Antibody Fv variants against a putative endonuclease

The target is a putative endonuclease, or possibly one domain of it: MYYAYIVASRSHNFYVGVTSDLMKRVWQHKEGIFEGYSKRYKCNRLVWFGAVLDAIAREKQLKGWSRVKKIGLIERQNPVWLDLSEGWGEEMVLPQQR

The starting Fv, numbered sequentially along each chain: VH: QVQLVQSGAEVKKPGSSVKVSCKASGGTFIYQYISWVRQAPGQGLEWMGWILLALDRENYAQKFQGRVIITADESSNTAYMELNSLKSEDTAVYYCAKKTPVNAKIGGETRRVLKSIWGQGTMVTVSS VL: DIVLTQTPLSLPVSLGDQASISCRSSQSLLSSGGNNYLHWYLQKPGQSPKLLIYKASKRGSGVPDRFSGSGSGTDFTLKISRVEAEDLGVYFCSQMFKDYKGTFGAGTKLELK

Backbone model:
Amino acid sequence: MYYAYIVASRSHNFYVGVTSDLMKRVWQHKEGIFEGYSKRYKCNRLVWFGAVLDAIAREKQLKGWSRVKKIGLIERQNPVWLDLSEGWGEEMVLPQQR
Amino acid sequence: QVQLVQSGAEVKKPGSSVKVSCKASGGTFIYQYISWVRQAPGQGLEWMGWILLALDRENYAQKFQGRVIITADESSNTAYMELNSLKSEDTAVYYCAKKTPVNAKIGGETRRVLKSIWGQGTMVTVSS
Amino acid sequence: DIVLTQTPLSLPVSLGDQASISCRSSQSLLSSGGNNYLHWYLQKPGQSPKLLIYKASKRGSGVPDRFSGSGSGTDFTLKISRVEAEDLGVYFCSQMFKDYKGTFGAGTKLELK
């Protein structure tokens, strides 16, 4: 099963990706181990995802969308921009800092 | 406010199965995994597995692979753990647990944080 | 599975003593991002476990500063600078680092002499 996903910063900078293991990929974004845009802008909040049959085609499609179109996709199911991956980490404790 | 409420104690014979329920109330259900942990009398904690319903994904400890089935039903906000081919050493308290996001005041500011919530436990006794 | 080995299994103390508990992991729990994914729980008699220390050294909210955690990679230590009555119970180390498969140490019972 492949997933297309969007991670965002708190200022709504977006990163679009695809993966066969969404939990691991989100953890990698939160750890900041990818170089480039998502690390630089701290795009580590999972704001949208969906199962896909053709991950490459879906990724190209989403990366080609305007910012307004991506916002529409996110807000259709996640209007308050929650981090959908809250609680997926290996921690069982309340974080103390942001 | 967020609670996990488990089904009642059960007495089982060796070779049978048990299915323990865990109902979540006061919070979101599908985006957080629900874990199952057991504790035999006077013994330590033993992780059994978890389910994350939003991804239709389960994970099991090697010891229980093939004997444990963890499922969930979104409509009832309930997770289940079924343990098959019961033995006397399966006598234990079975817990469900989850992390849930909550708003909390820290230093006078409201922050969104995770709380670890455990069910009350379900005693399963396996005896001949 | 990652095996966590705790020592000692029983730790008799008097109130006011310093206590030290070790947890050794069969594999490194240090991520490439520099975090150690080893956690400590306290289970008081008749209660569910409660999180005490996360990511090796960070105290949970409301956890007194007499508790401290240290260590990296495979070797971790929990210290209590002055044991109080409410600290009695069983301490577990825990991880869910690789493959999202959790394990616990066997526990260390902190009890009065």
């Amino acid at each position: 099963m492949y997933y297309a996903y969007i991670v965002a910063s708190r200022s709504h900078n977006f990163y679009v990706g695809v993966t066969s293991d969404l939990m691991k990929r989100v953890w990698q974004h939160k750890e900041g181990i990818f170089e480039g845009y998502s690390k630089r802008y701290k795009c580590n909040r999972l704001v949208w995802f969906g199962a896909v049959l053709d991950a490459i085609a879906r990724e190209k499609q989403l990366k080609g969308w305007s910012r307004v179109k991506k916002i529409g996709l996110i807000e259709r199911q996640n209007p308050v921009w929650l981090d959908l991956s809250e609680g997926w980490g290996e921690e069982m404790v309340l974080p103390q800092q942001r | 406010q967020v609670q996990l409420v488990q089904s009642g104690a059960e007495v089982k014979k060796p070779g049978s199965s048990v299915k323990v329920s865990c109902k979540a109330s006061g919070g979101t259900f599908i985006y957080q995994y629900i874990s199952w942990v057991r504790q035999a009398p006077g013994q330590g904690l033993e992780w059994m597995g978890w389910i994350l319903l939003a991804l239709d994904r389960e994970n099991y400890a090697q010891k229980f692979q093939g004997r444990v089935i963890i499922t969930a039903d979104e409509s009832s906000n309930t997770a289940y753990m079924e343990l098959n081919s019961l033995k006397s050493e399966d006598t234990a308290v079975y817990y469900c647990a989850k992390k849930t996001p909550v708003n909390a005041k820290i230093g006078g500011e409201t922050r969104r944080v995770l709380k670890s919530i455990w069910g009350q436990g379900t005693m399963v006794t396996v005896s001949s | 599975d990652i095996v966590l080995t705790q020592t000692p299994l029983s730790l008799p103390v008097s109130l006011g003593d310093q206590a030290s508990i070790s947890c050794r992991s069969s594999q490194s729990l240090l991520s490439s991002g520099g975090n150690n994914y080893l956690h400590w729980y306290l289970q008081k008699p008749g209660q569910s476990p409660k999180l005490l220390i996360y990511k090796a050294s960070k105290r949970g909210s409301g956890v007194p500063d007499r508790f401290s955690g240290s260590g990296s990679g495979t070797d971790f230590t929990l210290k209590i600078s002055r044991v109080e009555a409410e600290d009695l119970g069983v301490y577990f180390c825990s991880q869910m680092f690789k493959d999202y498969k959790g394990t616990f140490g066997a526990g260390t019972k902190l009890e009065l002499k």

All structures and binding effects here are computed, not measured.

Variant 1. Replacing light-chain serine 31 with threonine in CDR-L1 scores about level with the starting design, which remains the template, the best design so far. The pose shifts, but both side chains touch target Trp27 and hydrogen-bond to target Glu31. The added methyl group seems to offer little.

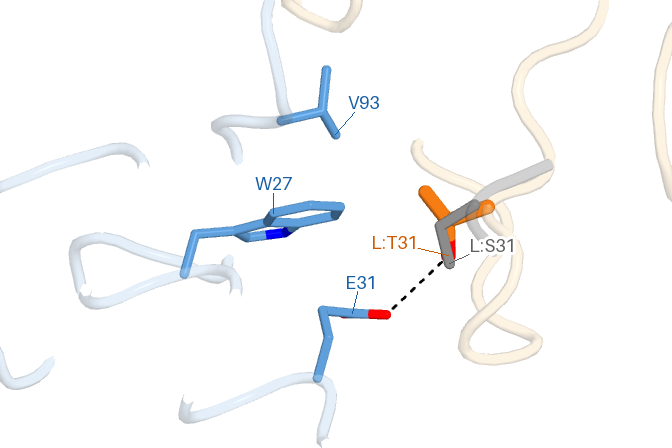
Light-chain serine 31 (gray) to threonine (orange), with target Trp27, Glu31 and Val93 (blue). Only one of the repeated predictions is pictured each time, with dashes for its possible hydrogen bonds; the text goes by what most predictions agree on, which may be fewer bonds.

Variant 2. Changing heavy-chain tyrosine 33 to leucine in CDR-H1 is expected to help, and gives the new template. Tyrosine rests against target Trp88, whereas leucine only grazes target Met23, Gly87 and Trp88. New contacts do not explain the gain; the smaller side chain may let the Fv settle better, since the pose moves.

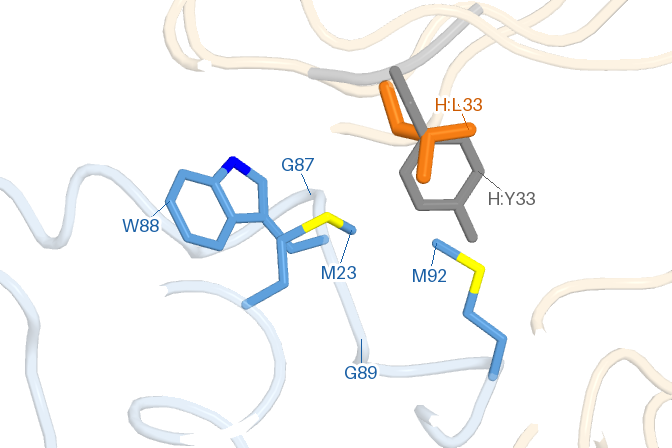
Heavy-chain tyrosine 33 to leucine, with target Met23, Gly87 and Trp88.

Variant 3. Light-chain glycine 33 to serine in CDR-L1, with lysine 98 to glutamine and tyrosine 100 to tryptophan in CDR-L3, is favored by the calculation. Serine reaches target Glu31 with a side-chain hydrogen bond, where glycine uses its backbone. Glutamine brushes target Trp27, while lysine has no lasting contact. Tryptophan keeps tyrosine's contact with target Met23, adds Lys24 and Trp27, and hydrogen-bonds to the Trp88 backbone. The pose shifts, and no single replacement can be credited. All three enter the template.

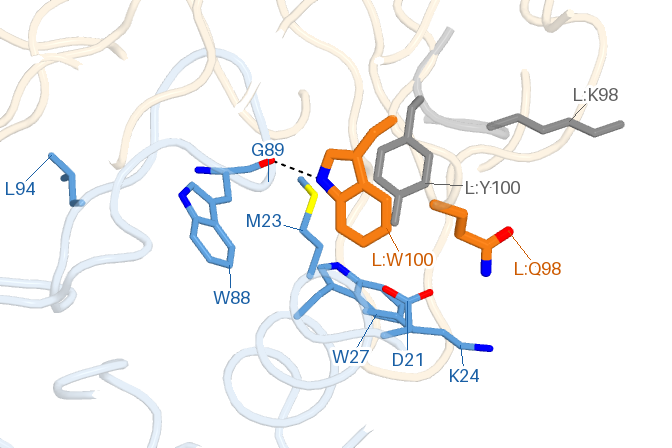
Light-chain tyrosine 100 to tryptophan and lysine 98 to glutamine, with target Met23, Lys24, Trp27 and Trp88.

Variant 4. Heavy-chain serine 116 to histidine in CDR-H3 leaves the score essentially unchanged and is not kept. Serine has no stable contact in the template, and the larger histidine only skims target Met92.

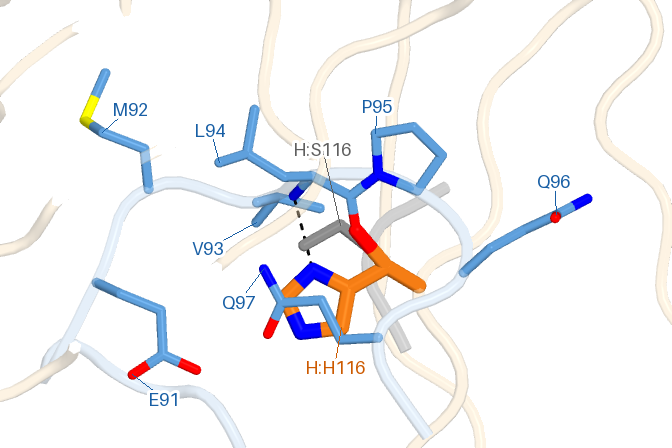
Heavy-chain serine 116 to histidine, with target Glu91 through Gln97.

Variant 5. Heavy-chain tyrosine 31 to methionine (CDR-H1) and arginine 57 to tyrosine (CDR-H2), plus light-chain tyrosine 37 to phenylalanine (CDR-L1), scores below the template. Methionine preserves the contacts with target Phe49, Leu84 and Trp88. Tyr57 trades a salt bridge to target Asp21 for contact with Tyr3 and hydrogen bonds to the target backbone. Phe37, lacking a hydroxyl, loses hydrogen bonds to target Trp27 and Glu31. The lost salt bridge may matter, but the pose shifts and the effects cannot be separated. The template stays.

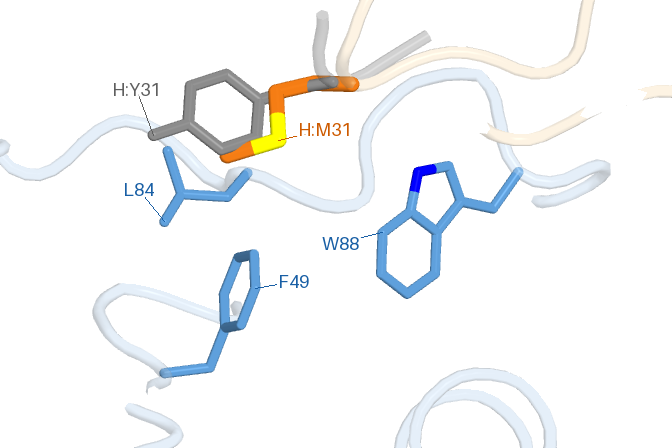
Heavy-chain tyrosine 31 to methionine, with target Phe49, Leu84 and Trp88.

Variant 6. Pairing heavy-chain leucine 52 to tyrosine (CDR-H2) with light-chain serine 61 to histidine (CDR-L2) is expected to hurt, and both are dropped. Neither residue at light-chain 61 engages the target. Leucine contacts target Met23 and Trp88; tyrosine gives up Met23 and hydrogen-bonds to Trp88 and the Leu84 backbone. The pose moves, and heavy-chain Tyr31 and light-chain Trp100 lose their hydrogen bonds to target Trp88. The ring may be too bulky here.

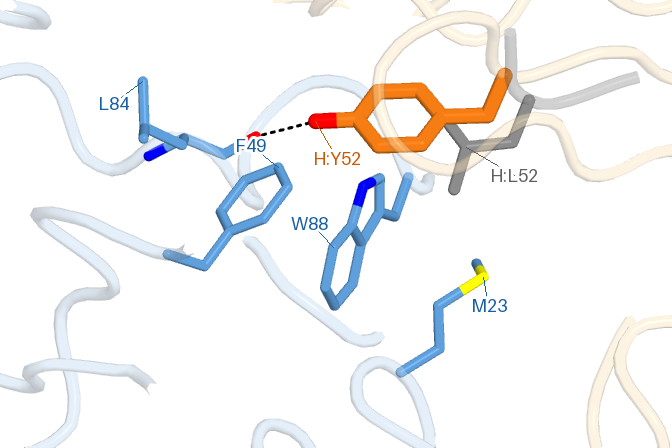
Heavy-chain leucine 52 to tyrosine, with target Met23, Phe49, Leu84 and Trp88.

Variant 7. With heavy-chain proline 101 to glycine (CDR-H3) and light-chain lysine 55 to isoleucine (CDR-L2), the Fv is more likely to bind, by the model. Glycine retains little of proline's contact with target Glu86. Isoleucine lies against target Glu90, where lysine has no persistent partner, and heavy-chain Leu114 moves from Glu86 to Glu90 as the pose shifts. A more flexible loop, closer packing around Glu90, or both could be responsible. This becomes the template.

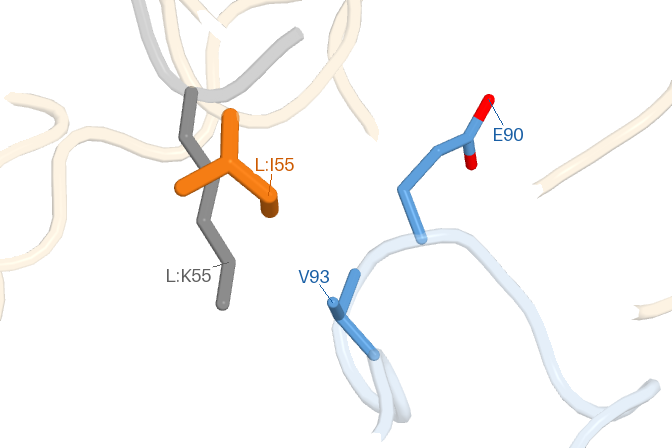
Light-chain lysine 55 to isoleucine, with target Glu90 and Val93.

Variant 8. Light-chain arginine 59 to leucine in CDR-L2 is neutral by the score and is set aside. Neither residue reaches the target, which probably explains why removing the charge matters so little.

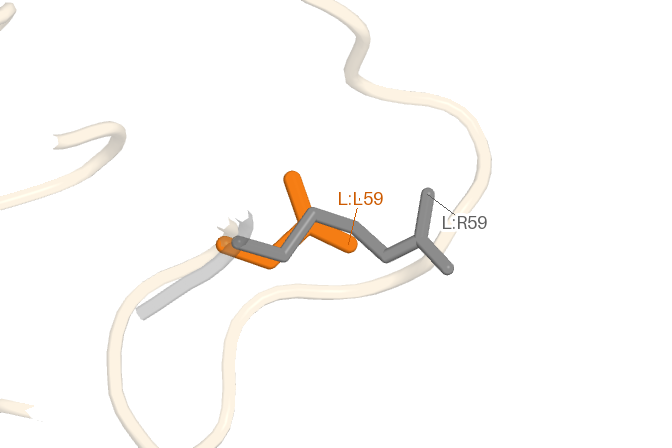
Light-chain arginine 59 to leucine, with no target residue close enough to draw.

Variant 9. Light-chain arginine 59 to leucine, now with glycine 102 to leucine in CDR-L3, scores about the same as the template, which stays. Neither position holds a target contact before or after, so the added hydrophobic bulk finds no target surface to cover.

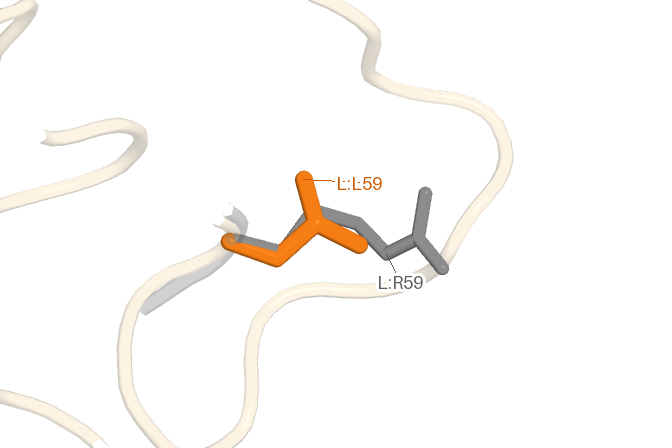
Light-chain arginine 59 to leucine, with no target residue in range.

Variant 10. Light-chain leucine 30 to valine in CDR-L1, together with arginine 59 to leucine, is neither favored nor disfavored and is not kept. Both positions remain out of contact. Nearby light-chain Ser33 loses its backbone hydrogen bond to target Glu31 without evident cost.

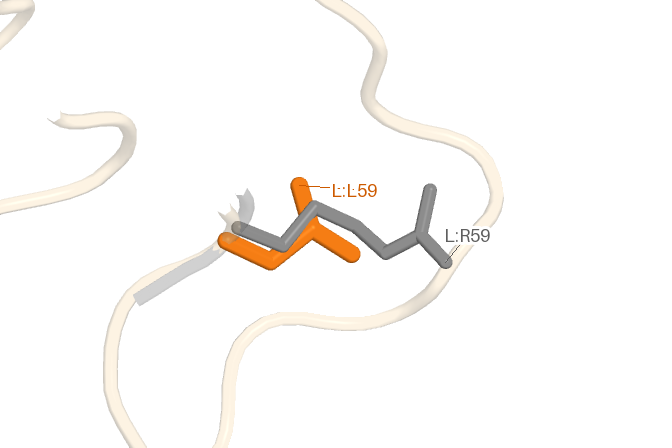
Light-chain arginine 59 to leucine, too far from the target for any of its residues to appear.

Variant 11. Heavy-chain tyrosine 31 to phenylalanine with light-chain tyrosine 37 to glycine roughly ties the template, which is retained. Phenylalanine keeps target Phe49 and the backbone hydrogen bond to Trp88 but loses Leu84. Glycine gives up the packing and hydrogen bonds with target Trp27 and Glu31, and hardly reaches Glu91. The contacts do not explain the tie, but it suggests that light-chain Tyr37 is less important than it looks.

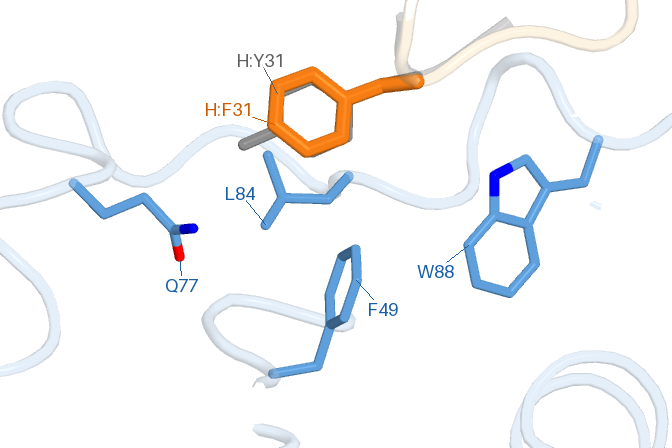
Heavy-chain tyrosine 31 to phenylalanine, with target Phe49, Gln77, Leu84 and Trp88.

Variant 12. Light-chain methionine 96 to lysine and tryptophan 100 to isoleucine, both in CDR-L3, make no clear difference to the score and are not adopted. Position 96 stays in only marginal contact, near target Glu90. Isoleucine loses tryptophan's contacts with target Met23, Trp27 and Met92. Neighbors may compensate: light-chain Phe97 now meets target Trp27, and Gln98 hydrogen-bonds to the target Met23 backbone.

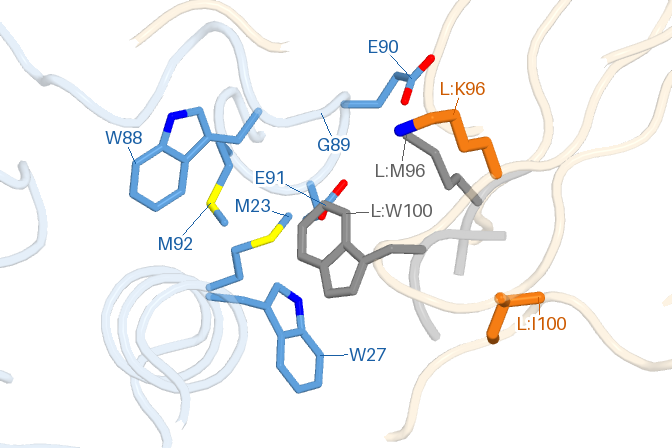
Light-chain tryptophan 100 to isoleucine and methionine 96 to lysine, with target Met23, Trp27, Glu90 and Met92.

Variant 13. Heavy-chain lysine 99 to glutamine and arginine 111 to leucine, both in CDR-H3, score on a par with the template and leave it in place. Glutamine exchanges lysine's salt bridge with target Glu90 for hydrogen bonds to that residue's side chain and backbone, so a neutral donor appears sufficient. Either residue at 111 only brushes target Gln97, with leucine also skimming Gln96.

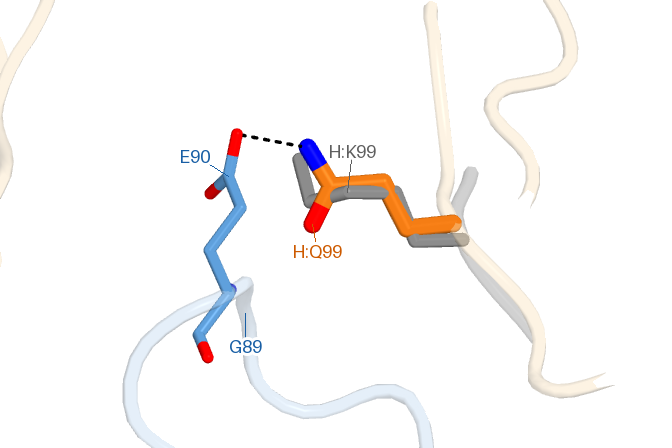
Heavy-chain lysine 99 to glutamine, with target Gly89 and Glu90.

Variant 14. Combining light-chain leucine 30 to valine, arginine 59 to leucine and glycine 102 to leucine has no appreciable predicted effect, and the template stands. None engages the target, and a new contact between light-chain Ser31 and target Trp27 brings no clear benefit.

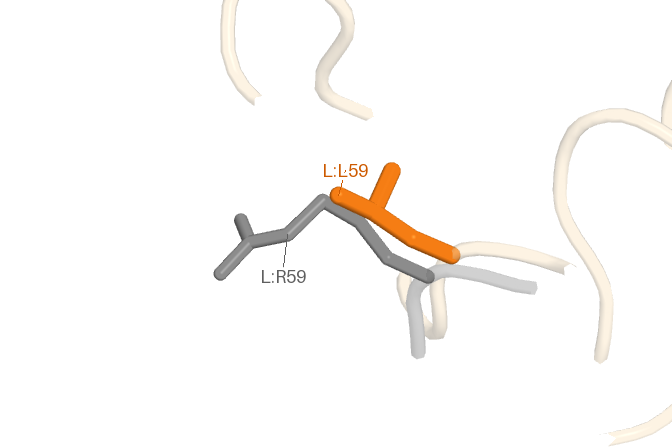
Light-chain arginine 59 to leucine, without any target residue near enough to show.

Variant 15. Heavy-chain leucine 33 to isoleucine with leucine 52 to phenylalanine is inferior by the score and is discarded. Isoleucine still meets target Trp88 but loses the backbone hydrogen bond that Leu33 now makes with Gly87. Phenylalanine keeps target Met23 and Trp88, yet heavy-chain Leu55 loses its Trp88 contact. As in variant 6, a ring at 52 may crowd this patch, though isoleucine's branching near the backbone could also be responsible.

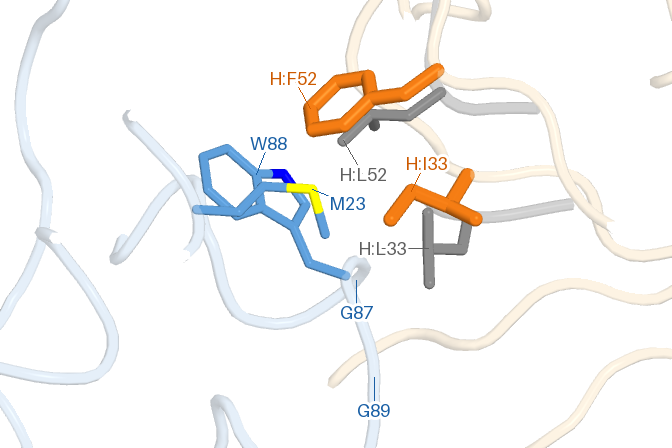
Heavy-chain leucine 33 to isoleucine and leucine 52 to phenylalanine, with target Met23, Gly87 and Trp88.

Variant 16. Light-chain leucine 30 to valine alone scores much like the template and is not carried forward. Shortening a side chain that has no regular target partner leaves the contacts as they are.

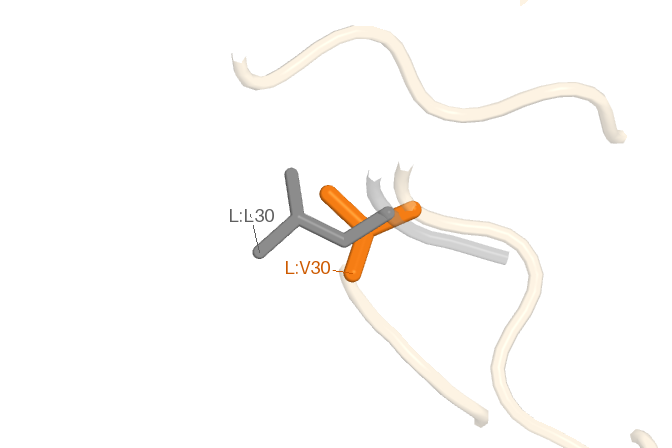
Light-chain leucine 30 to valine, with no target residue close enough to draw.

Variant 17. Heavy-chain glycine 101 to asparagine with light-chain methionine 96 to asparagine is disfavored by the calculation, so the template stays. Both gain contacts: Asn101 presses against target Glu86, and Asn96 hydrogen-bonds to target Glu90 and Glu91, which methionine only grazes. Light-chain Tyr54, however, loses target Glu90. Burying polar groups may cost more than these bonds repay, or CDR-H3 may miss glycine's flexibility.

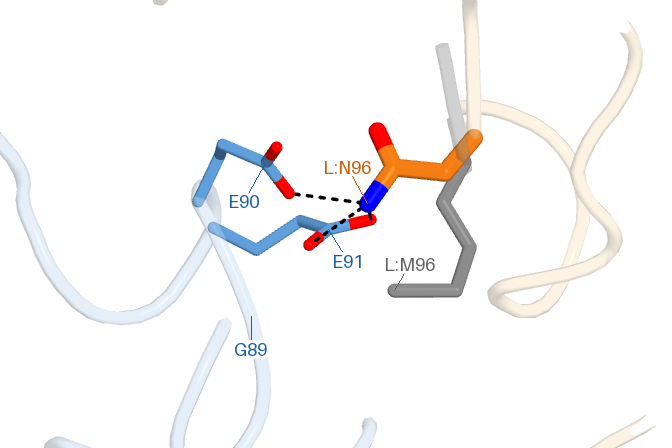
Light-chain methionine 96 to asparagine, with target Gly89, Glu90 and Glu91.

Variant 18. Heavy-chain leucine 55 to glycine (CDR-H2), with light-chain tyrosine 37 to isoleucine and isoleucine 55 to arginine, scores far below the template and is dropped. Leucine nestles among target Tyr3, Leu22, Met23, Phe49 and Trp88, with a backbone hydrogen bond to Tyr3; glycine keeps only faint contact with Tyr3 and Leu22. Light-chain Ile37 retains only target Glu91, Arg55 loosens the contact with target Glu90, and the pose shifts. Since variant 11 tolerates losing Tyr37, the emptied hydrophobic site is the likeliest cause, although it is not isolated.

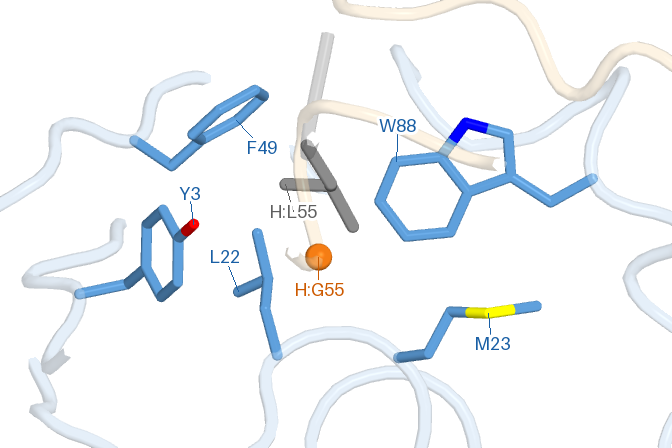
Heavy-chain leucine 55 to glycine, with target Tyr3, Leu22, Met23, Phe49 and Trp88.

The best design is variant 7, which scores far above the start and has a confidently predicted interface. It carries heavy-chain Leu33 and Gly101 and light-chain Ser33, Ile55, Gln98 and Trp100: VH: QVQLVQSGAEVKKPGSSVKVSCKASGGTFIYQLISWVRQAPGQGLEWMGWILLALDRENYAQKFQGRVIITADESSNTAYMELNSLKSEDTAVYYCAKKTGVNAKIGGETRRVLKSIWGQGTMVTVSS VL: DIVLTQTPLSLPVSLGDQASISCRSSQSLLSSSGNNYLHWYLQKPGQSPKLLIYIASKRGSGVPDRFSGSGSGTDFTLKISRVEAEDLGVYFCSQMFQDWKGTFGAGTKLELK

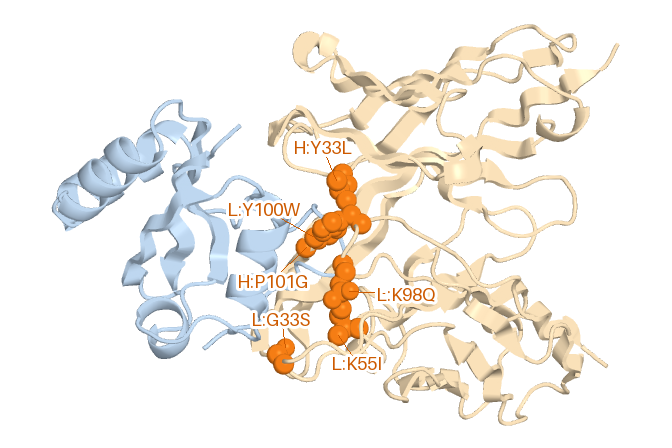
The final complex, with the target pale blue, the Fv pale orange and the replaced side chains as orange spheres.

Against this target, the predictions favor covering the hydrophobic patch around Met23, Phe49 and Trp88 with leucines at heavy-chain 33, 52 and 55, and a large side chain such as tyrosine at heavy-chain 31. The target's acidic residues take polar partners in the model: heavy-chain Arg57 for Asp21, heavy-chain Arg112 for Glu86, lysine or glutamine at heavy-chain 99 for Glu90, and small hydrogen-bond donors at light-chain 31, 33 and 35 for Glu31. Glycine at heavy-chain 101 and isoleucine at light-chain 55 are favored as a pair, while light-chain 37 and 100 appear more forgiving than their contacts suggest.

The calculations argue against aromatic rings at heavy-chain 52, removing the side chain at heavy-chain 55, and asparagines at heavy-chain 101 and light-chain 96, though each appears only alongside other replacements. Changes at positions away from the target bring no predicted gain.